Engineer: The target is an NrtR DNA-binding winged helix domain-containing protein from Pseudomonadota, possibly just one domain of it, and the binder is a nanobody.

Target: MPVDELKNYSLAFDHEKIITAALHRLRQKTMYSLLPVYCLPETFTHGQLLEATEVILGQSIQRKSLIRRFEASGMFEDTGESVATGTRKARLWRRKPNVDFHFFSRNLLTD

Starting nanobody: QVQLQESGGGLVQPGGSLRLSCAASGTSVRINGIGWYRQAPGKERELVASIFSYGFAAYAESVEGRFTISRDNVKNTLYLQMNSLKPEDTAMYYCRDYDYDSWGQGTQVTVSS

Computed backbone of the complex, before any changes:
Amino acid sequence: MPVDELKNYSLAFDHEKIITAALHRLRQKTMYSLLPVYCLPETFTHGQLLEATEVILGQSIQRKSLIRRFEASGMFEDTGESVATGTRKARLWRRKPNVDFHFFSRNLLTD
Amino acid sequence: QVQLQESGGGLVQPGGSLRLSCAASGTSVRINGIGWYRQAPGKERELVASIFSYGFAAYAESVEGRFTISRDNVKNTLYLQMNSLKPEDTAMYYCRDYDYDSWGQGTQVTVSS
């Protein structure tokens, strides 16, 4: 086996390890904050936040726990508008201007 | 209300392919946030693939390159094309609607020789 092929395998392993560490840090921050909101458009629904949060965590979570955090953060305001989601409407929210980012003391997955 | 029905599961040999479908029904349905999850015994329901309303698709690392999520907004149907299946892919597969926070009943995928 050529030496250059062995080096290529080693480099691939190093990149995967770095990517895995970054994902772990992102998941940890998501457990203690509403960081996924920054993946959303200016206006968004609770469902979109839930989707982004579960995609980052790689697993389902309790919607009720996420909504409690959303309300407790003080970071968001009701736009007064809604969007159709099948047979019902979902309220549109946005971040308040000039409000600091909020961190929670408990892990989202244990609430 | 939205009703979700999965289909297309079954028994397949390693390396085989399956195509899962999730039909969403209800009046005035728009597929804004629906994704595929799976659950093996003793594990949490893990994300397999999700497709955002703006078209971006996200995949679990374990299935990337082998699975493809897609949707047909006319038929209100979500698909999961599953190629190069492995025994580790054995699980009950569910679709989920994030707006209604609802799940289908699931379709079993078993990869075994």

Where is the site?

Analyst: It covers the target's helix around Glu51, the loop around Ser60, and another loop from Thr85 to Arg88. Numbering is sequential along each chain, rather than by an antibody scheme. All structures and binding effects here are computed, not measured, and may be mistaken.

Engineer: Would the nanobody bind less well with Ile34Met?

Analyst: No, it is predicted to bind better, and becomes the working design. In CDR1, Ile34 has no steady contact and Met34 only grazes target Glu51, so the benefit is probably indirect. Binder Ser53 and Asp99 gain hydrogen bonds to target Gln48 and Thr45 respectively, while binder Tyr100 loses one to target Thr87.

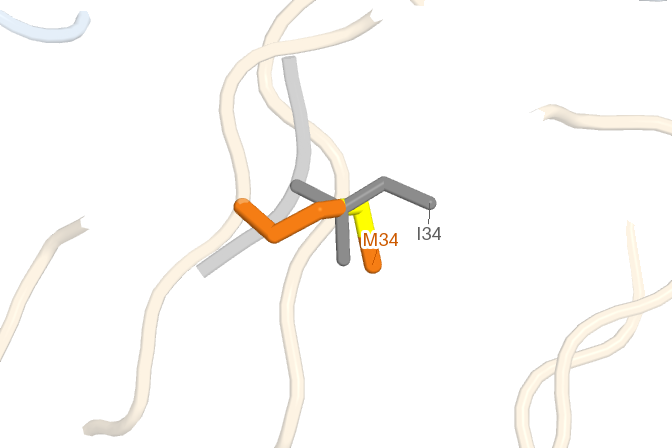
Ile34Met, with no target residue near enough to draw; close-ups show old side chains gray, new ones orange and target residues blue. In every panel, a dashed line is a polar contact in that particular model; the description keeps to bonds found in a majority of the models.

Engineer: Does Ile31Leu make it a tighter or a looser binder?

Analyst: Tighter, by prediction, so it carries forward. Ile31 in CDR1 only brushes target Ala84 and Thr85, whereas Leu31 packs against both. Leucine branches farther from the backbone, which may suit these small side chains. Binder Phe52 does lose its contact with target Val55.

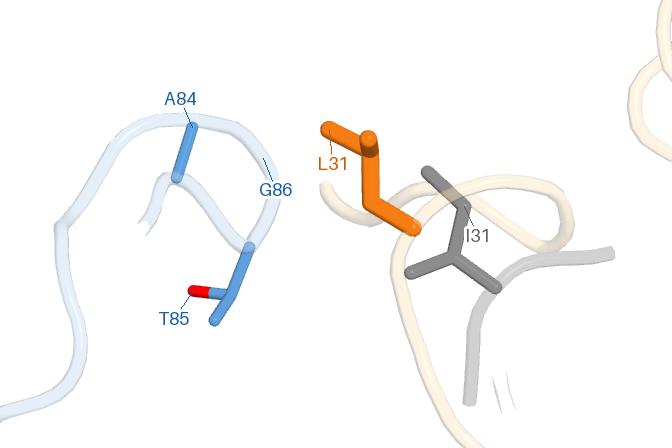
Ile31Leu beside target Ala84, Thr85 and Gly86.

Engineer: What is the expected effect of Phe56Leu+Ala57Pro+Asp99Glu?

Analyst: It should enhance binding, and all three join the working design. CDR2 positions 56 and 57 have no steady contact before or after. In CDR3, Glu99 keeps aspartate's hydrogen bond to target Thr45 and contact with Thr85, and adds packing against Thr45 and Gly47. Its backbone bond to target Arg88 goes, as does binder Ser50's bond to target Glu51. The longer side chain plausibly helps, but the credit can't be divided.

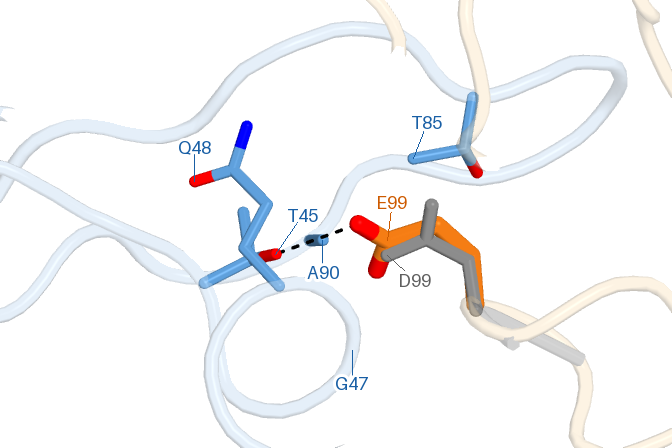
Asp99Glu among target Thr45, Gly47 and Thr85.

Engineer: Claim: the Glu99Gly variant and the working design bind about equally. True or false?

Analyst: False; predicted binding is far worse. Glycine has no side chain to reach target Thr45, Gly47 or Thr85, and merely skims Arg63. Binder Ser53 and Tyr54 also lose hold of target Gln48 and Pro41.

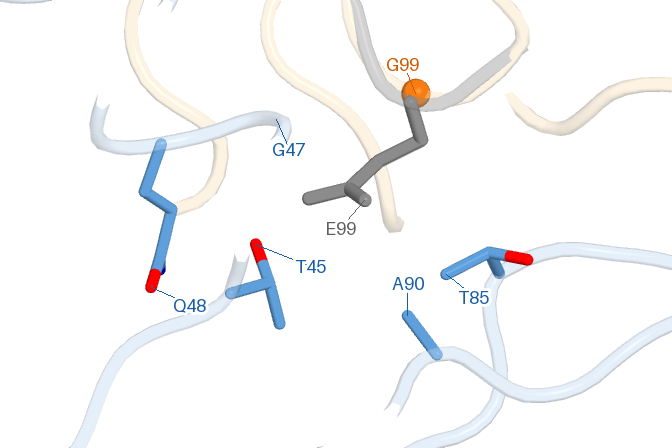
Glu99Gly near target Thr45, Gly47 and Thr85.

Engineer: What is the net effect of Glu99Asn?

Analyst: A predicted loss. Asn99 touches and hydrogen-bonds to target Thr85 but gives up Thr45 and Gly47. Shorter and neutral, it seems unable to bridge the two patches as glutamate does, so Glu99 stays.

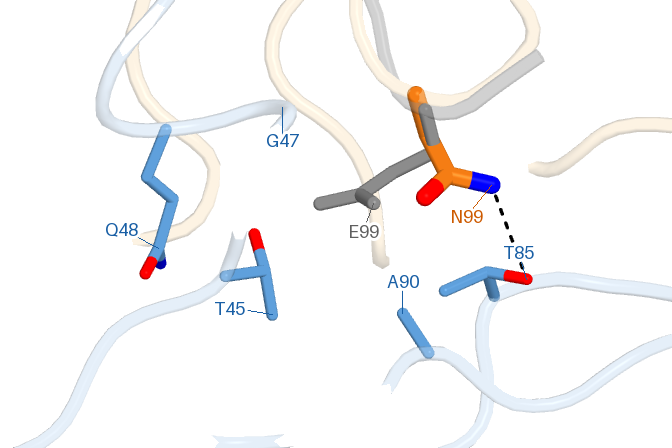
Glu99Asn with target Thr45, Gly47 and Thr85.

Engineer: Does Gly33Asn strengthen binding?

Analyst: No, modelled binding gets much weaker. Gly33 in CDR1 hardly meets target Glu51, while Asn33 packs and hydrogen-bonds there. But binder Phe52 loses its backbone bond to Glu51 and its contact with target Ala52, and binder Leu31 leaves target Thr85. Despite new bonds elsewhere, a side chain here appears to displace useful neighbors.

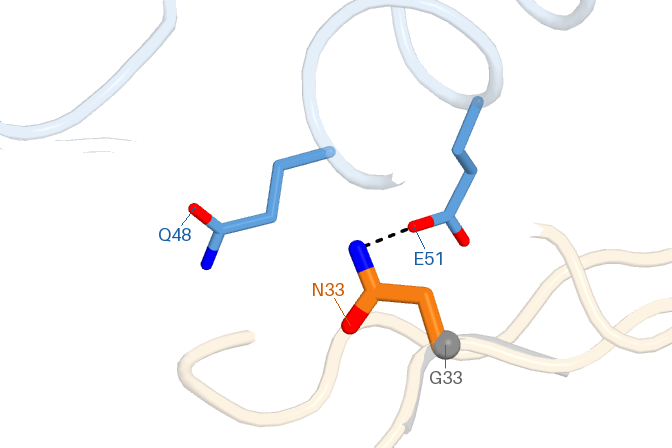
Gly33Asn beside target Gln48 and Glu51.

Engineer: Would the Phe52Tyr variant bind less well than the working design?

Analyst: Yes, less well in the prediction. Phe52 in CDR2 lies against target Glu51 and Ala52, with its backbone bonded to Glu51. Tyrosine keeps only the Glu51 packing, and binder Ser53 loses its bond to target Gln48. The added hydroxyl may fit poorly in this partly nonpolar spot.

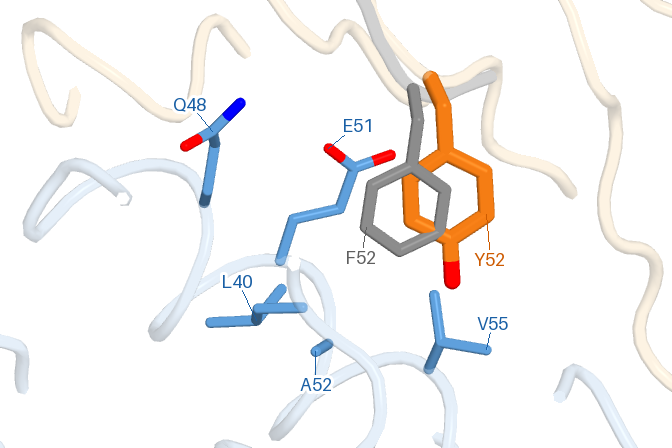
Phe52Tyr among target Leu40, Glu51, Ala52 and Val55.

Engineer: Is Gly33Phe tighter or looser?

Analyst: Far looser, as computed. No reliable pose emerges, so there are no new contacts to read. Together with the asparagine result, it suggests little room where glycine approaches target Glu51.

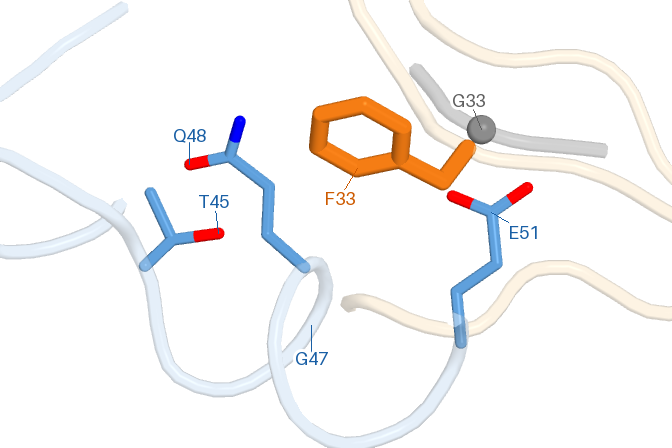
Gly33Phe near target Gly47, Gln48 and Glu51.

Engineer: What should Ser50Trp do to binding?

Analyst: It is expected to diminish it. Ser50 in CDR2 lightly touches target Glu51 and Val55. Tryptophan packs against Val55, but binder Ala58 loses that same contact, and binder Phe52 loses its bond to Glu51. The large ring probably crowds them.

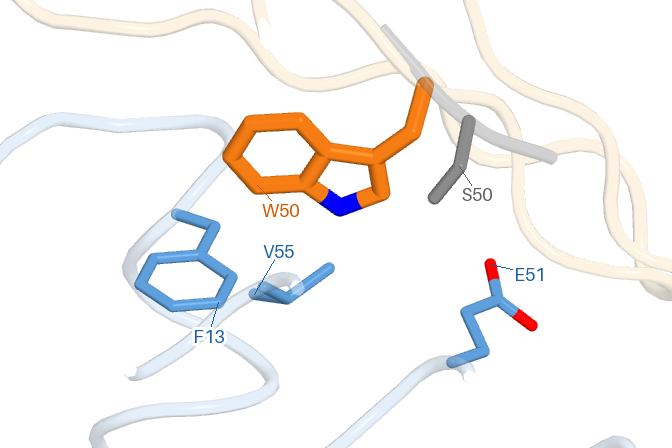
Ser50Trp with target Phe13, Glu51 and Val55.

Engineer: True or false: Gly33Lys+Tyr98Asn+Tyr100Leu leaves binding about equal?

Analyst: False; it is predicted to be much worse, with no trustworthy pose. In the working design's CDR3, Tyr98 rests against target Gly47, Leu50 and Glu51, and Tyr100 packs and hydrogen-bonds along the target's Thr85 to Arg88 loop. Removing both rings while filling position 33 could hurt in several ways, and none is isolated.

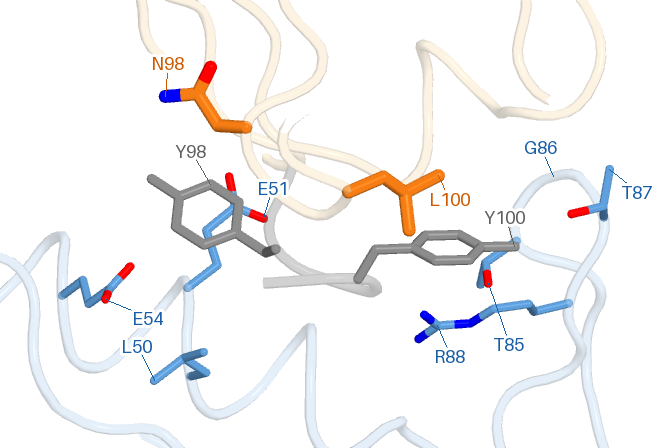
Tyr98Asn and Tyr100Leu with target Leu50, Glu51, Thr85 and Arg88.

Engineer: What is the net result of Ser50Asp?

Analyst: A large computed loss, and the pose is uncertain. Aspartate would put a negative charge where the neutral serine approaches target Glu51 and Val55. Repulsion from the glutamate is a reasonable guess.

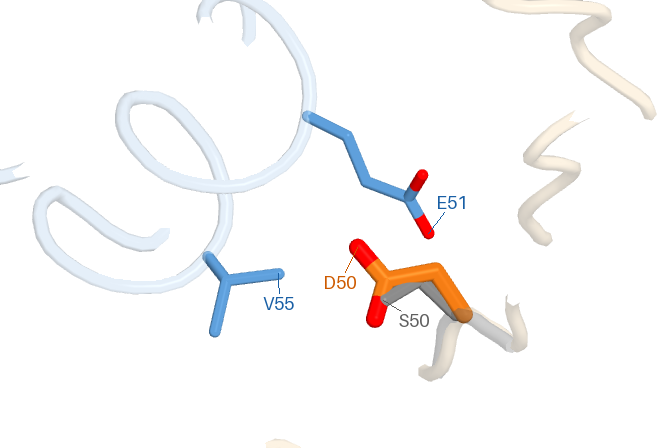
Ser50Asp laid onto the earlier design's pose, beside target Glu51 and Val55.

Engineer: Does Gly26Asp strengthen binding?

Analyst: No, predicted binding stays about the same, and the working design keeps glycine. Asp26 in CDR1 turns a glancing contact with target Thr87 into packing. Binder Tyr100 meanwhile rearranges its hydrogen bonds along that loop and stops packing against target Thr85, so the effects may cancel.

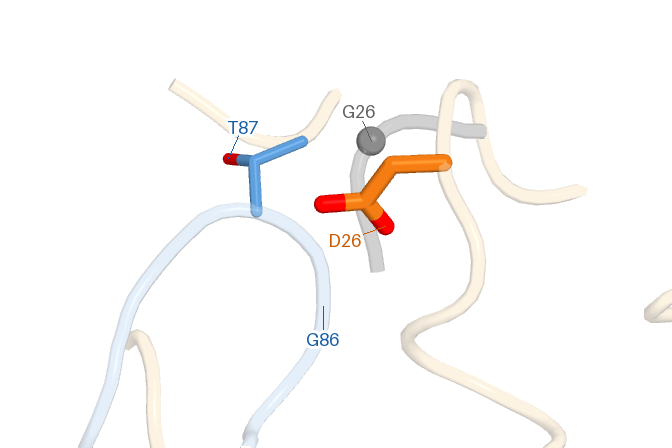
Gly26Asp next to target Gly86 and Thr87.

Engineer: Would Tyr98Lys bind less well?

Analyst: Yes, far less well in the model. Lysine forms a salt bridge with target Glu54 and retains the Glu51 contact and the backbone bond to Arg63. However, it loses target Gly47 and Leu50, and binder Phe52 leaves target Ala52. The bridge and added backbone bonds elsewhere apparently can't replace a broad ring lying on the helix.

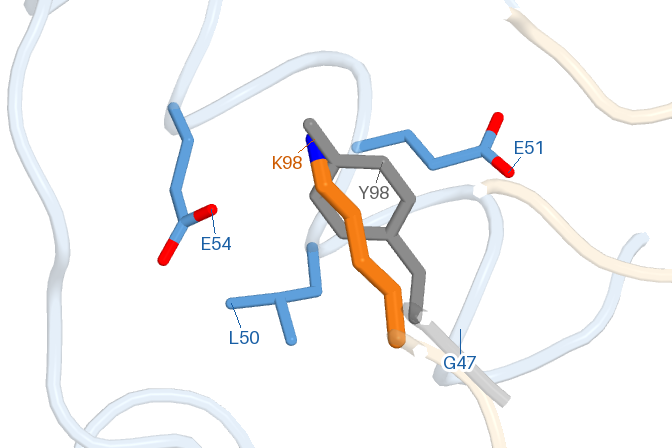
Tyr98Lys against target Gly47, Leu50, Glu51 and Glu54.

Engineer: Is Leu31Ile+Ser50Gly+Glu99Arg tighter or looser?

Analyst: Much looser, by prediction, without a dependable pose. It undoes the helpful leucine, removes serine's side chain near target Glu51, and puts a larger, oppositely charged residue where Glu99 bonds to target Thr45. Their separate costs are unknown.

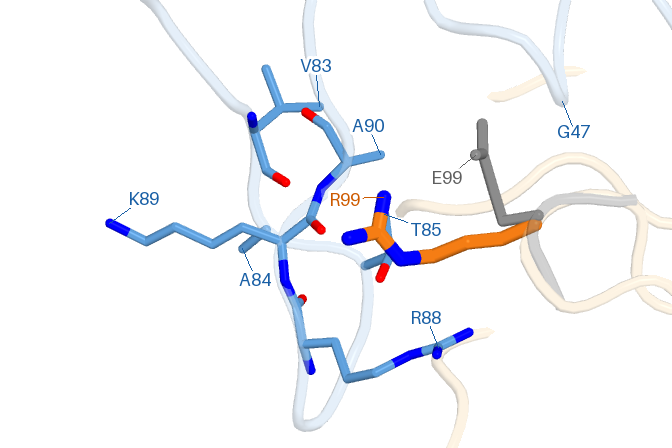
Glu99Arg laid onto the earlier design's pose, near target Gly47, Thr85 and Arg88.

Engineer: What effect do you expect from Phe52Leu+Ser53Val+Tyr100Ser?

Analyst: I expect diminished binding. Leu52 keeps only the packing against target Glu51, Val53 lacks the hydroxyl that bonds to target Gln48, and Ser100 loses all steady contact with the target's Thr85 loop. Binder Thr27 and Ser28 gain bonds to that loop's backbone, seemingly too little to compensate. No single change can be blamed.

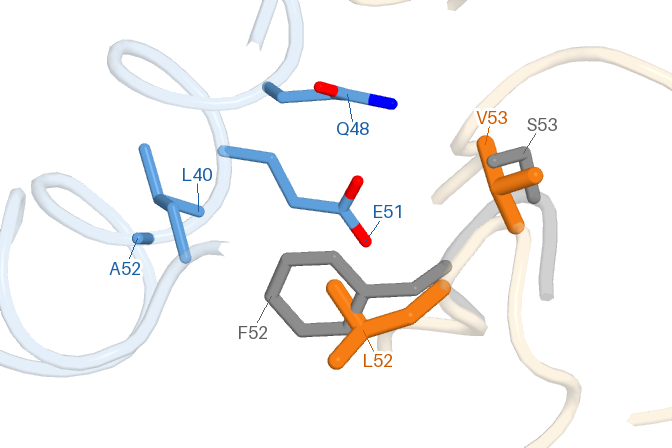
Phe52Leu and Ser53Val with target Leu40, Gln48, Glu51 and Ala52.

Engineer: Claim: Phe52Gly binds about as well as the working design. True or false?

Analyst: False; modelled binding is far worse, and no convincing pose is found. Glycine removes the ring covering target Glu51 and Ala52, and may also leave CDR2 too flexible.

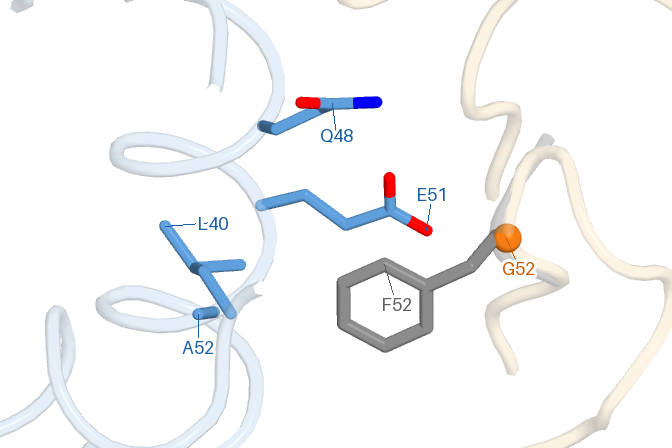
Phe52Gly laid onto the earlier design's pose, near target Leu40, Glu51 and Ala52.

Engineer: What is the net effect of Ser53Leu?

Analyst: A predicted net loss. Leucine trades serine's hydrogen bond to target Gln48 for packing against Gln48 and Pro41. Binder Phe52 gains contact with target Leu40, but binder Tyr54 loses Pro41. A small polar side chain seems the better partner for the glutamine's amide.

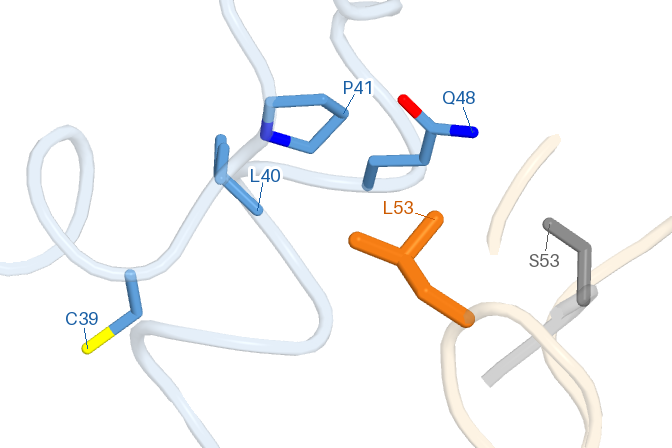
Ser53Leu beside target Leu40, Pro41 and Gln48.

Engineer: Does Phe52Asn strengthen binding?

Analyst: No, it is predicted to weaken it. Asn52 just brushes target Glu51, losing the backbone bond and the Ala52 contact. Binder Gly26 and Ser28 gain backbone bonds to the target's Thr85 loop, though binder Leu31 slips off Thr85. The plain aromatic ring appears to seat CDR2 best.

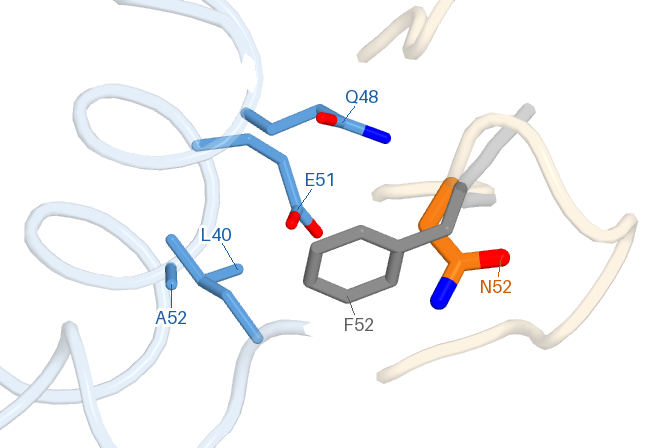
Phe52Asn with target Leu40, Glu51 and Ala52.

Engineer: Would Leu31Met+Asn32Tyr+Tyr98Glu bind less well?

Analyst: Yes, much less well by prediction, with no credible pose. It replaces Leu31 and Asn32, which both contact target Thr85, the asparagine also bonding to its backbone. It also swaps Tyr98's ring for an acid near target Glu51 and Glu54. Repulsion is plausible, but the changes aren't separated.

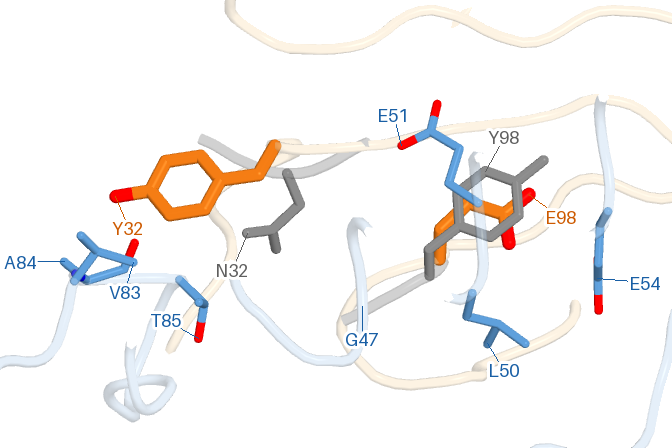
Tyr98Glu and Asn32Tyr laid onto the earlier design's pose, with target Glu51, Glu54 and Thr85.

Engineer: Which design comes out best overall?

Analyst: The one carrying Ile31Leu+Ile34Met+Phe56Leu+Ala57Pro+Asp99Glu. It is predicted to bind far better than the start, with a confidently modelled interface.

Final nanobody: QVQLQESGGGLVQPGGSLRLSCAASGTSVRLNGMGWYRQAPGKERELVASIFSYGLPAYAESVEGRFTISRDNVKNTLYLQMNSLKPEDTAMYYCRDYEYDSWGQGTQVTVSS

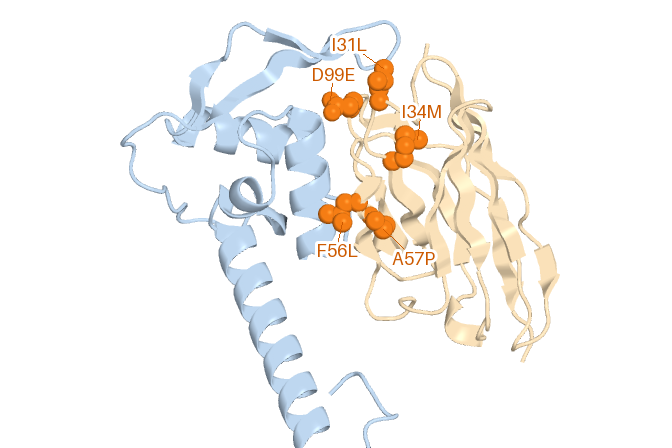
The whole final complex, target pale blue and binder pale orange, with side chains that differ from the start as orange spheres.

Engineer: What does this target want from a binder?

Analyst: The predictions favor aromatic cover for the target helix around Glu51, from binder Phe52 and Tyr98, with glycine at 33 and small, neutral serines at 50 and 53. They favor binder Glu99 bridging target Thr45 and Thr85, Leu31 packing against target Ala84 and Thr85, and methionine at 34, probably acting indirectly.

Binder Asn32 and Tyr100 hydrogen-bond to the target's Thr85 loop, though neither is changed alone. Other modelled anchors go untested: binder Tyr37 and Arg96 pair with target Glu54, binder Leu47 meets target Val55 and Gly58, and binder Trp103 meets target Ser60.

The predictions argue against bulk at binder positions 33, 50 and 53, an acid at 50, shortening Glu99, and replacing the rings at 52 or 98. A new hydrogen bond or salt bridge here tends not to repay the loss of existing packing.